Target, an antitoxin Xre/MbcA/ParS-like toxin-binding domain-containing protein from Pseudomonadota (possibly a single domain of it): MNQPLFNTVSDDYIGFHKEGVKKVVNFLNFHNNEVSKATGQTVKSIRYDERMPRELKERLEEIGNLINLTANYFQGDLEKTTLWFNTRNPLLGDMSPKEMIAFGRYEKLRKFILNAISGIKP

Starting binder, a nanobody (VHH): DVQLQASGGGSVQAGGSLRLSCVASQNISRFIFMGWYRQVPGSQRERVALISDDITQYAGSVEGRFTISRDNAKNSIYLQMNNLKPEDSAVYYCRAYNGNDYWGQGTQVTVSS

The predicted pose of the binder on its target:
Amino acid sequence: MNQPLFNTVSDDYIGFHKEGVKKVVNFLNFHNNEVSKATGQTVKSIRYDERMPRELKERLEEIGNLINLTANYFQGDLEKTTLWFNTRNPLLGDMSPKEMIAFGRYEKLRKFILNAISGIKP
Amino acid sequence: DVQLQASGGGSVQAGGSLRLSCVASQNISRFIFMGWYRQVPGSQRERVALISDDITQYAGSVEGRFTISRDNAKNSIYLQMNNLKPEDSAVYYCRAYNGNDYWGQGTQVTVSS
Repeated sequence: MNQPLFNTVSDDYIGFHKEGVKKVVNFLNFHNNEVSKATGQTVKSIRYDERMPRELKERLEEIGNLINLTANYFQGDLEKTTLWFNTRNPLLGDMSPKEMIAFGRYEKLRKFILNAISGIKP
Repeated sequence: DVQLQASGGGSVQAGGSLRLSCVASQNISRFIFMGWYRQVPGSQRERVALISDDITQYAGSVEGRFTISRDNAKNSIYLQMNNLKPEDSAVYYCRAYNGNDYWGQGTQVTVSS
């Protein structure tokens, strides 16, 4: 029995599950050097076609899932989600979430977002 | 720097249509989102429609009547406004955001009953 199936793509606000992880890079407006730092991949290895490195894809998927979780918290509001990721936050050491990702601080950002969503409502 | 030029406003009767255009001085693929906002004198500027890649979002008051679209080749976004109502009368501003925030000069839309 293949039914029922849980549809995890219903929470894909930026569309990366359907259209690929380049959507994550586009949302963050990252250049290749920022992608390199955020994912641990060399600039030379960054590509988005069928020969994309598995580790690059997996790290971008993790970041994309975090973006989608944040978008869900904002009830799908694209403007609020985008501005939040681009706005410096005193609780993140005056870095924006985008900057946290660009400087390789994904795990600290992830814990911050998960704590905020689970414990405190805006 | 980025400049946005909005055009296409005018006067129409209620039930009519207008198409607004916003031309950017740079490649619009560089923006995280673009959109249309409107302002009536004495009020705050309100969000009308946003576009990011193929994702569109609308204010509830215009959903089903207005359509935002994008043409990358012309560095332009558009707002097709159908079934216009007097309460749609405002100055319409286009916006582009890439970490920096850019606004056009606005174009007047006037809908008479």

The site on the target consists of helix residues E19, K23, N26, F27, L28, L78, E79, T82, L83 and N86, together with loop residues Y13, I14, N29, H31, G76 and D77. Numbering is sequential along each chain and follows no antibody scheme. All structures and outcomes here are computed estimates of interface quality, and none has been checked by experiment.

In the starting model, the binder's Y37, R47 and R95 gather around target E79. CDR1 lies against target N29 and T82, CDR2 runs from target K23 and I14 across to L78, and CDR3 reaches target L83 and N86. Each design is compared with the parent, meaning the best design up to that point.

S52->L, in CDR2, is predicted to be strongly beneficial. The binder's serine only grazes target L78, whereas leucine rests against both L78 and F27. These target side chains are hydrophobic, and a small hydroxyl group does little to cover them. The gain probably comes from filling that space with a larger nonpolar group. The edit is kept, and this design becomes the parent.

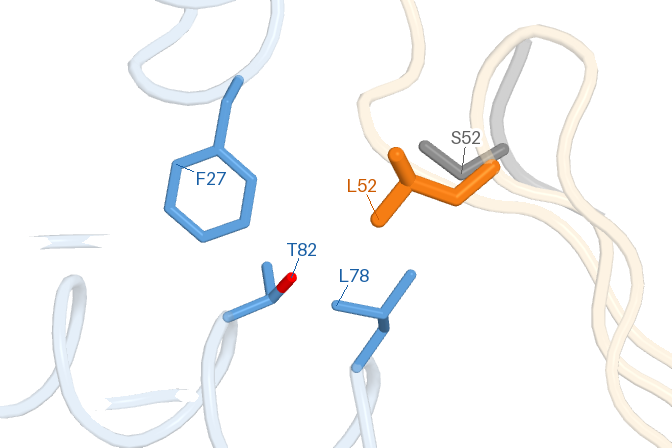
S52->L beside target F27, L78 and T82, with the old side chain in gray, the new one in orange and target residues in blue. These views use one predicted model apiece and draw its polar contacts as dashes; the description keeps to bonds found in a majority of the models.

In CDR3, Y97->K is predicted to be very harmful. The parent's tyrosine lies across target T82, L83 and N86, and with lysine the complex can no longer be modelled with confidence. A thin, flexible chain ending in a charge is probably a poor substitute for a flat ring on this uncharged stretch of helix. The parent keeps Y97.

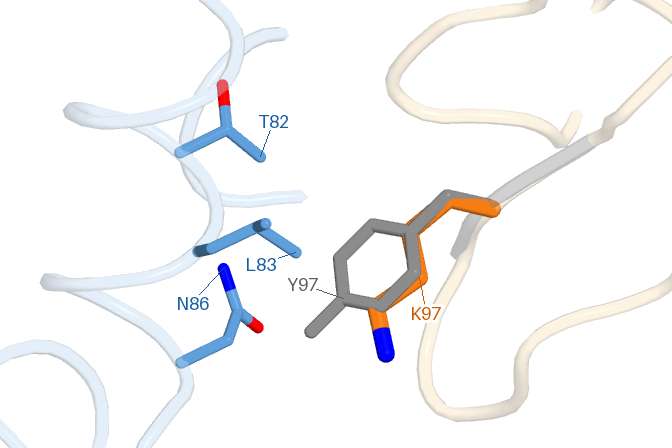
Y97->K laid onto the parent's pose, with target T82, L83 and N86.

The CDR1 edit F33->S is predicted to be highly deleterious. Phenylalanine covers target E79, T82 and L83, while serine reaches only E79, to which it makes a hydrogen bond. The binder also shifts. Its I32 leaves target N29 and picks up L83, its L52 and D54 gain contact with target E79 and K23 respectively, and its Y37 loses both its hydrogen bond and its packing with E79. The new polar contact apparently cannot make up for the missing ring and the disturbance around it, and the edit is dropped.

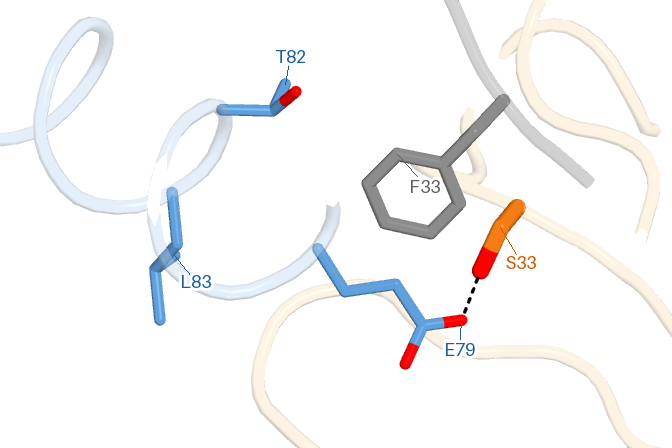
F33->S with target E79, T82 and L83.

R95->Y, in CDR3, is predicted to do substantial harm. The binder's arginine forms a salt bridge with target E79, and the tyrosine design has no reliable placement on the target. Tyrosine can donate a hydrogen bond but has no positive charge, so the likely cost is the lost pairing with the glutamate, perhaps along with the difficulty of fitting a rigid ring there. R95 stays.

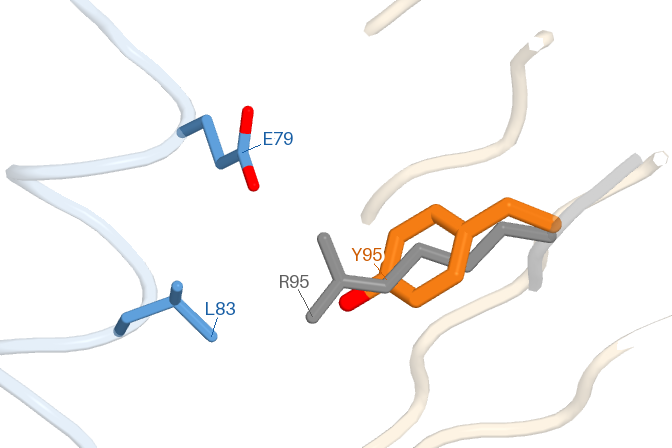
R95->Y superimposed on the parent's pose, near target E79 and L83.

For Y97->L, the predicted effect is strongly deleterious. The tyrosine's contacts with target T82, L83 and N86 give way to a model too uncertain to interpret. Leucine is uncharged, so the charge on lysine is unlikely to be the whole problem at this position. A short, branched side chain probably lacks the reach and flat face needed to span these residues. The parent is unchanged.

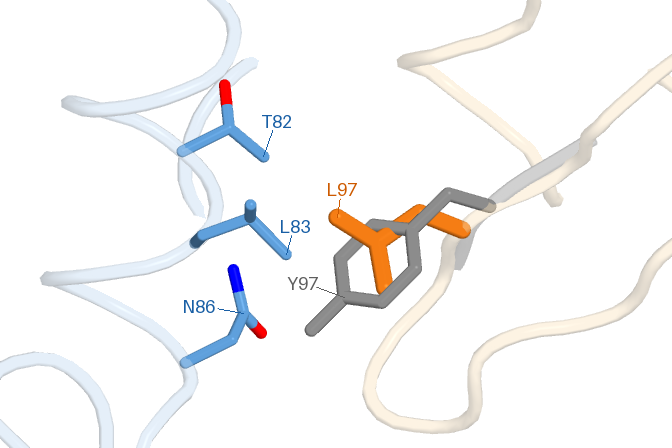
Y97->L next to target T82, L83 and N86.

Back in CDR2, L52->E is predicted to be very harmful. Leucine sits against target F27 and L78. Glutamate instead turns up in a shifted pose, forming a salt bridge with target R110 and touching L114, both outside the original site. Binder Y37 loses its packing with target E79 and binder D53 its packing with K23, although binder D54 does move away from the like charge of E19. A carboxylate is costly to bury among nonpolar groups, which may explain the move. A new salt bridge means little when the rest of the interface is rearranged around it, and L52 is retained.

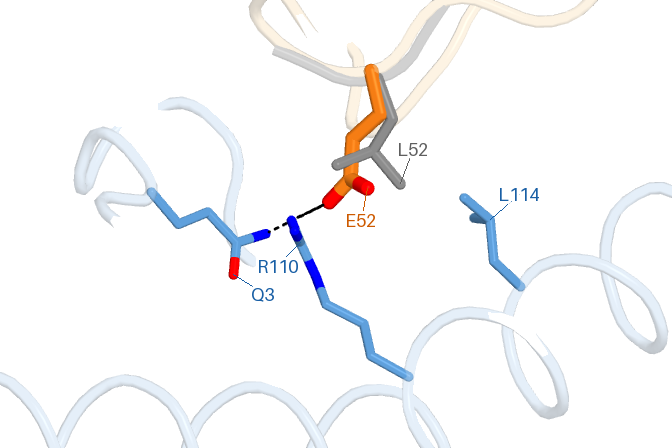
L52->E with the old binder laid onto the new pose, showing target Q3, R110 and L114.

I32->N, in CDR1, is predicted to be highly beneficial. Isoleucine touches target N29 and T82. Asparagine keeps the T82 contact and, in place of N29, makes a hydrogen bond to the backbone of target F27. Binder L50 also gains contact with target L78. This part of the site is fairly polar, and a short amide probably suits it because it can satisfy a backbone group that a hydrocarbon cannot. This design, carrying S52->L/I32->N, becomes the parent.

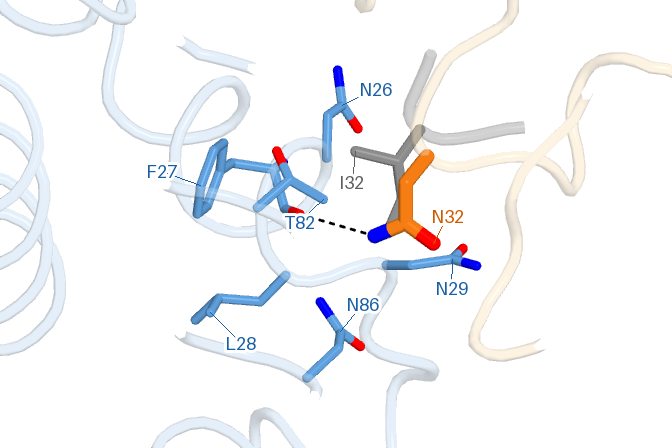
I32->N among target N26, F27, L28, N29, T82 and N86.

The nearby CDR1 edit R30->H is predicted to be neutral. The binder's arginine makes a backbone hydrogen bond to target N29 and also hydrogen bonds to target H31. Histidine preserves the backbone bond and loses the one to H31, which suggests that the H31 contact contributes little. With nothing gained, the parent keeps R30.

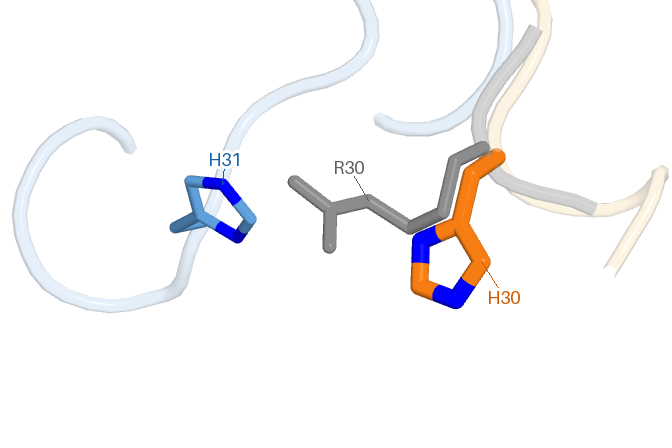
R30->H beside target H31.

At the CDR3 tyrosine, Y97->F is predicted to be harmless, with no real gain either. Phenylalanine covers target T82, L83 and N86 just as tyrosine does. The two differ only by a hydroxyl, so this comparison points to the aromatic ring as the useful part, in keeping with the lysine and leucine results. The parent stays as it is, with Y97.

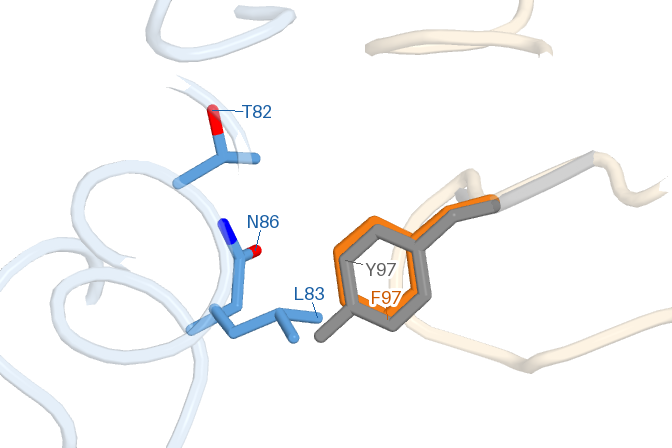
Y97->F against target T82, L83 and N86.

F33->L is predicted to be strongly deleterious. Of the phenylalanine's partners on the target, E79, T82 and L83, leucine retains only E79. Next to it, binder N32 trades target T82 for N29, and binder L50 loses target L78. Leucine is hydrophobic, yet like serine it fails to reach T82 and L83, so the size and shape of the ring seem to matter as well as its nonpolar character. The edit is not carried forward.

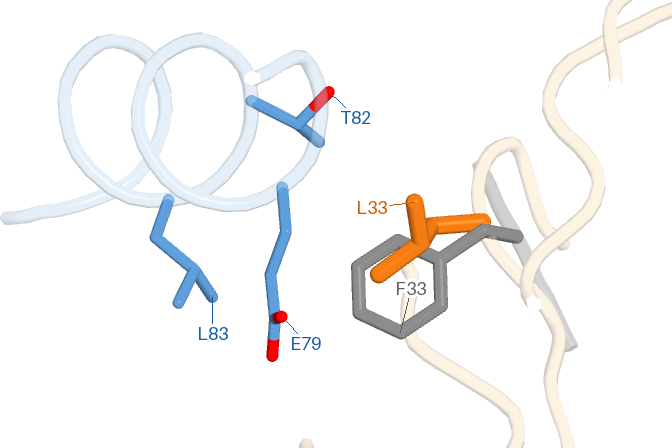
F33->L shown with target E79, T82 and L83.

In CDR2, Q57->I is predicted to be very harmful. The binder's glutamine hydrogen bonds to the backbone of target G76 and L78 while lying against L78. Isoleucine has no polar group to make those bonds and is left with only a marginal L78 contact. Packing is also lost between binder R47 and target E79, binder L50 and target L78, and binder L52 and target F27. The glutamine may therefore act as an anchor that holds its neighbours against the target, and it is kept.

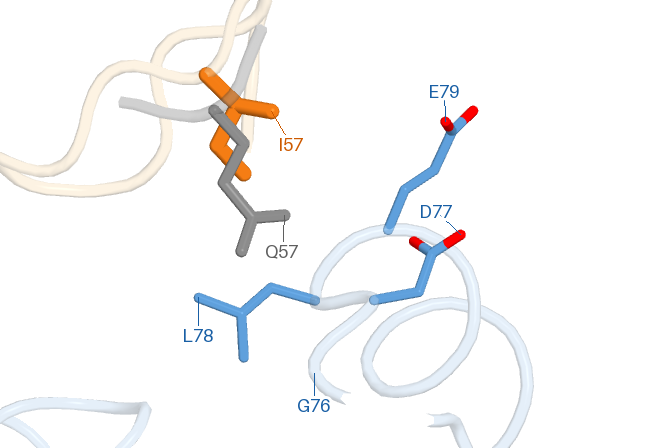
Q57->I near target G76, D77, L78 and E79.

Removing a CDR1 side chain altogether, F33->G is predicted to be highly deleterious. No trustworthy pose emerges. Glycine offers nothing to replace the ring's contacts with target E79, T82 and L83, and it may also make the binder's backbone more flexible. The result agrees with serine and leucine in suggesting that this space needs filling. F33 remains in the parent.

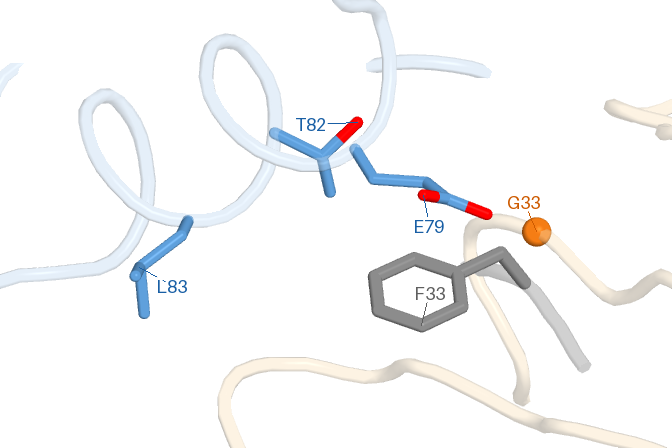
F33->G with target E79, T82 and L83.

Y97->H is predicted to be markedly harmful. Where tyrosine spans target T82, L83 and N86, histidine keeps L83, loses T82 and hydrogen bonds to N86. Binder N32 gains a hydrogen bond to target N86 as well, but these additions do not rescue the design. Histidine's ring is smaller and more polar than that of tyrosine or phenylalanine, so the position appears to need a broad, largely nonpolar face rather than just any aromatic group. The edit is discarded.

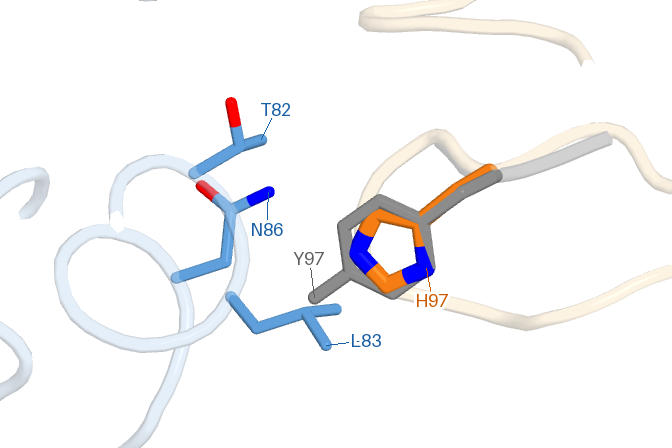
Y97->H alongside target T82, L83 and N86.

With Q57->F, the predicted effect is severely deleterious. The model cannot settle the binder on the target with confidence. Phenylalanine might seem a reasonable neighbour for target L78, but like isoleucine it cannot replace the glutamine's hydrogen bonds to the backbone of target G76 and L78. Its bulk may add to the problem. The parent keeps Q57.

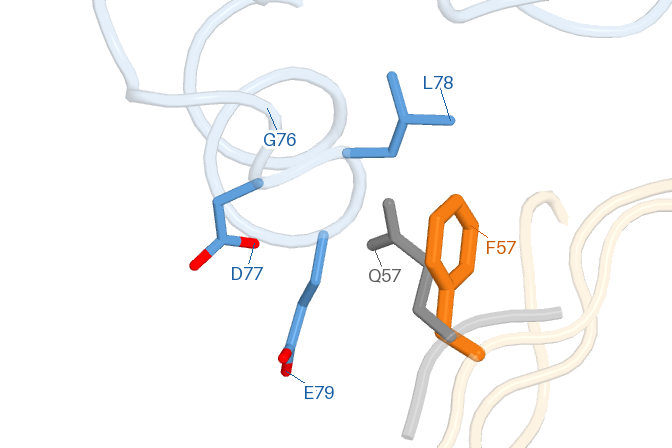
Q57->F beside target G76, D77, L78 and E79.

I55->F, also in CDR2, is predicted to be very harmful. Isoleucine touches target I14 and L78, and phenylalanine keeps both while extending to target Y13 and G15. The contacts do not explain the outcome. Crowding against the target loop is one possibility, but what the design shows is that touching more of the target does not guarantee a better predicted interface. I55 stays.

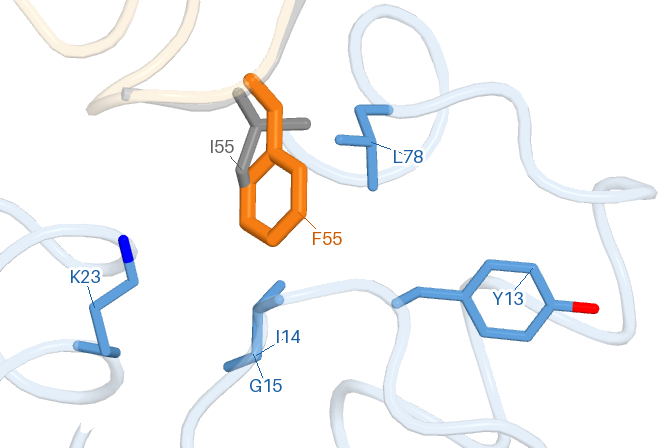
I55->F among target Y13, I14, G15, K23 and L78.

In CDR1, N32->D is predicted to be strongly deleterious. The parent's asparagine hydrogen bonds to the backbone of target F27 and touches T82, whereas the aspartate design yields no dependable pose. The two side chains are almost the same size, but aspartate swaps the amide's donor group for a negatively charged oxygen. If the partner is the F27 carbonyl, as seems likely, the edit sets an acceptor against another acceptor and partly buries a charge. N32 is retained.

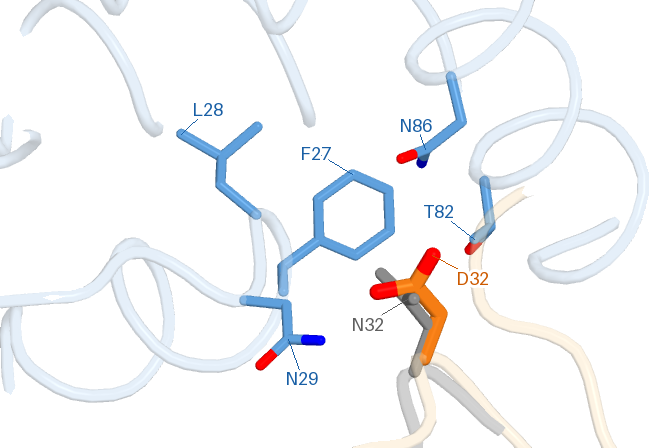
N32->D laid onto the parent's pose, with target F27, L28, N29, T82 and N86.

At the same position, N32->Y is predicted to do substantial harm. Tyrosine touches target N29, T82 and N86 and hydrogen bonds to target N86 and K98, but the asparagine's bond to the F27 backbone is gone. Isoleucine also lacks that bond, and aspartate is poorly equipped to make it. Together these results suggest that a short, neutral donor placed at the target backbone is worth more than a larger residue reaching other partners. The edit is dropped.

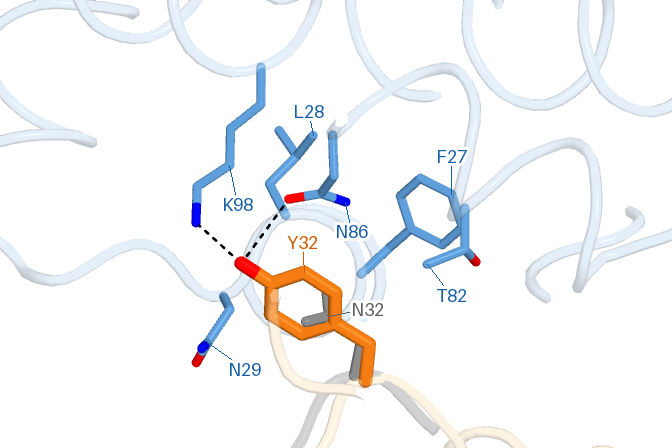
N32->Y with target F27, L28, N29, T82, N86 and K98.

Q57->R is predicted to be highly deleterious. The glutamine's hydrogen bonds to the backbone of target G76 and L78 disappear, along with its packing against L78, and arginine merely brushes target Y13. Binder L50 loses target L78 too. Arginine has donor groups of its own, so polarity alone is not enough here. Glutamine's length, and an amide that can both donate and accept, probably match this piece of backbone in a way that isoleucine, phenylalanine and arginine do not. The parent is unchanged.

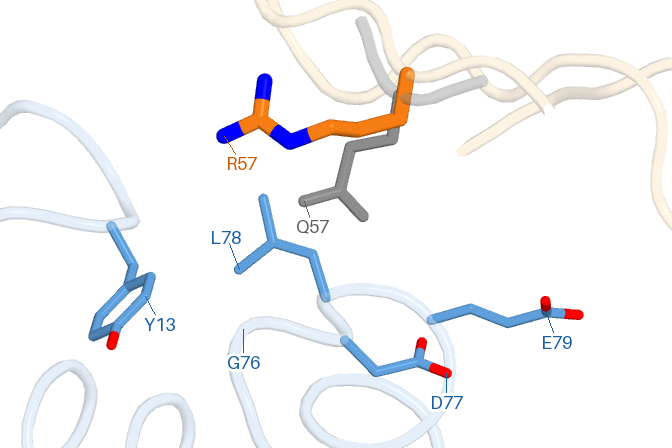
Q57->R near target Y13, G76, D77, L78 and E79.

The best design overall is S52->L/I32->N. Its interface is modelled with confidence and is predicted to be much better than that of the starting nanobody.

Final binder: DVQLQASGGGSVQAGGSLRLSCVASQNISRFNFMGWYRQVPGSQRERVALILDDITQYAGSVEGRFTISRDNAKNSIYLQMNNLKPEDSAVYYCRAYNGNDYWGQGTQVTVSS

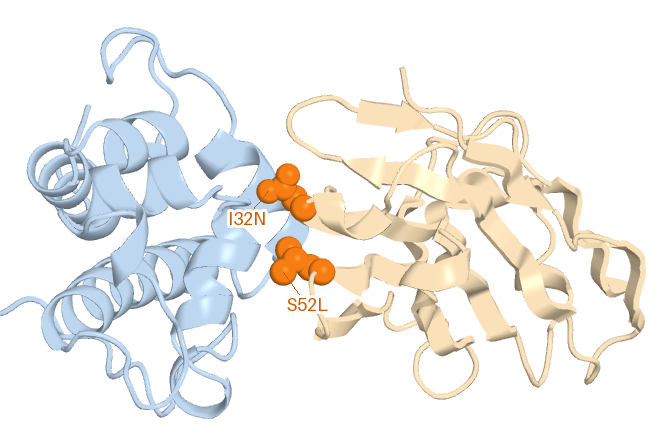
The whole final complex, with the target in pale blue, the binder in pale orange and the side chains that differ from the start as orange spheres.

Against this target, the predictions favor a binder that covers the helix face at E79, T82, L83 and N86 with aromatic rings: phenylalanine at binder position 33, and tyrosine or phenylalanine at 97. They favor aliphatic side chains in CDR2, with leucine at 52 against target F27 and isoleucine at 55 against target I14 and L78. Where the target exposes its backbone, they favor neutral amides, with binder N32 at target F27 and binder Q57 at target G76 and L78.

The predictions also favor keeping the positive charge of binder R95 at target E79. Binder Y37 and R47 meet the same glutamate, R47 also pairs with target D77, and binder D53 and D54 pair with target K23, although none of these binder residues is tested by an edit. Binder position 30 tolerates histidine in place of arginine.

The changes to avoid, on these predictions, are smaller or non-aromatic side chains at binder positions 33 and 97, a negative charge at 32 or 52, a bulky ring at 32 or 55, and any replacement that gives up the backbone hydrogen bonds of N32 or Q57. In these designs, new hydrogen bonds or salt bridges elsewhere do not compensate for losing those contacts.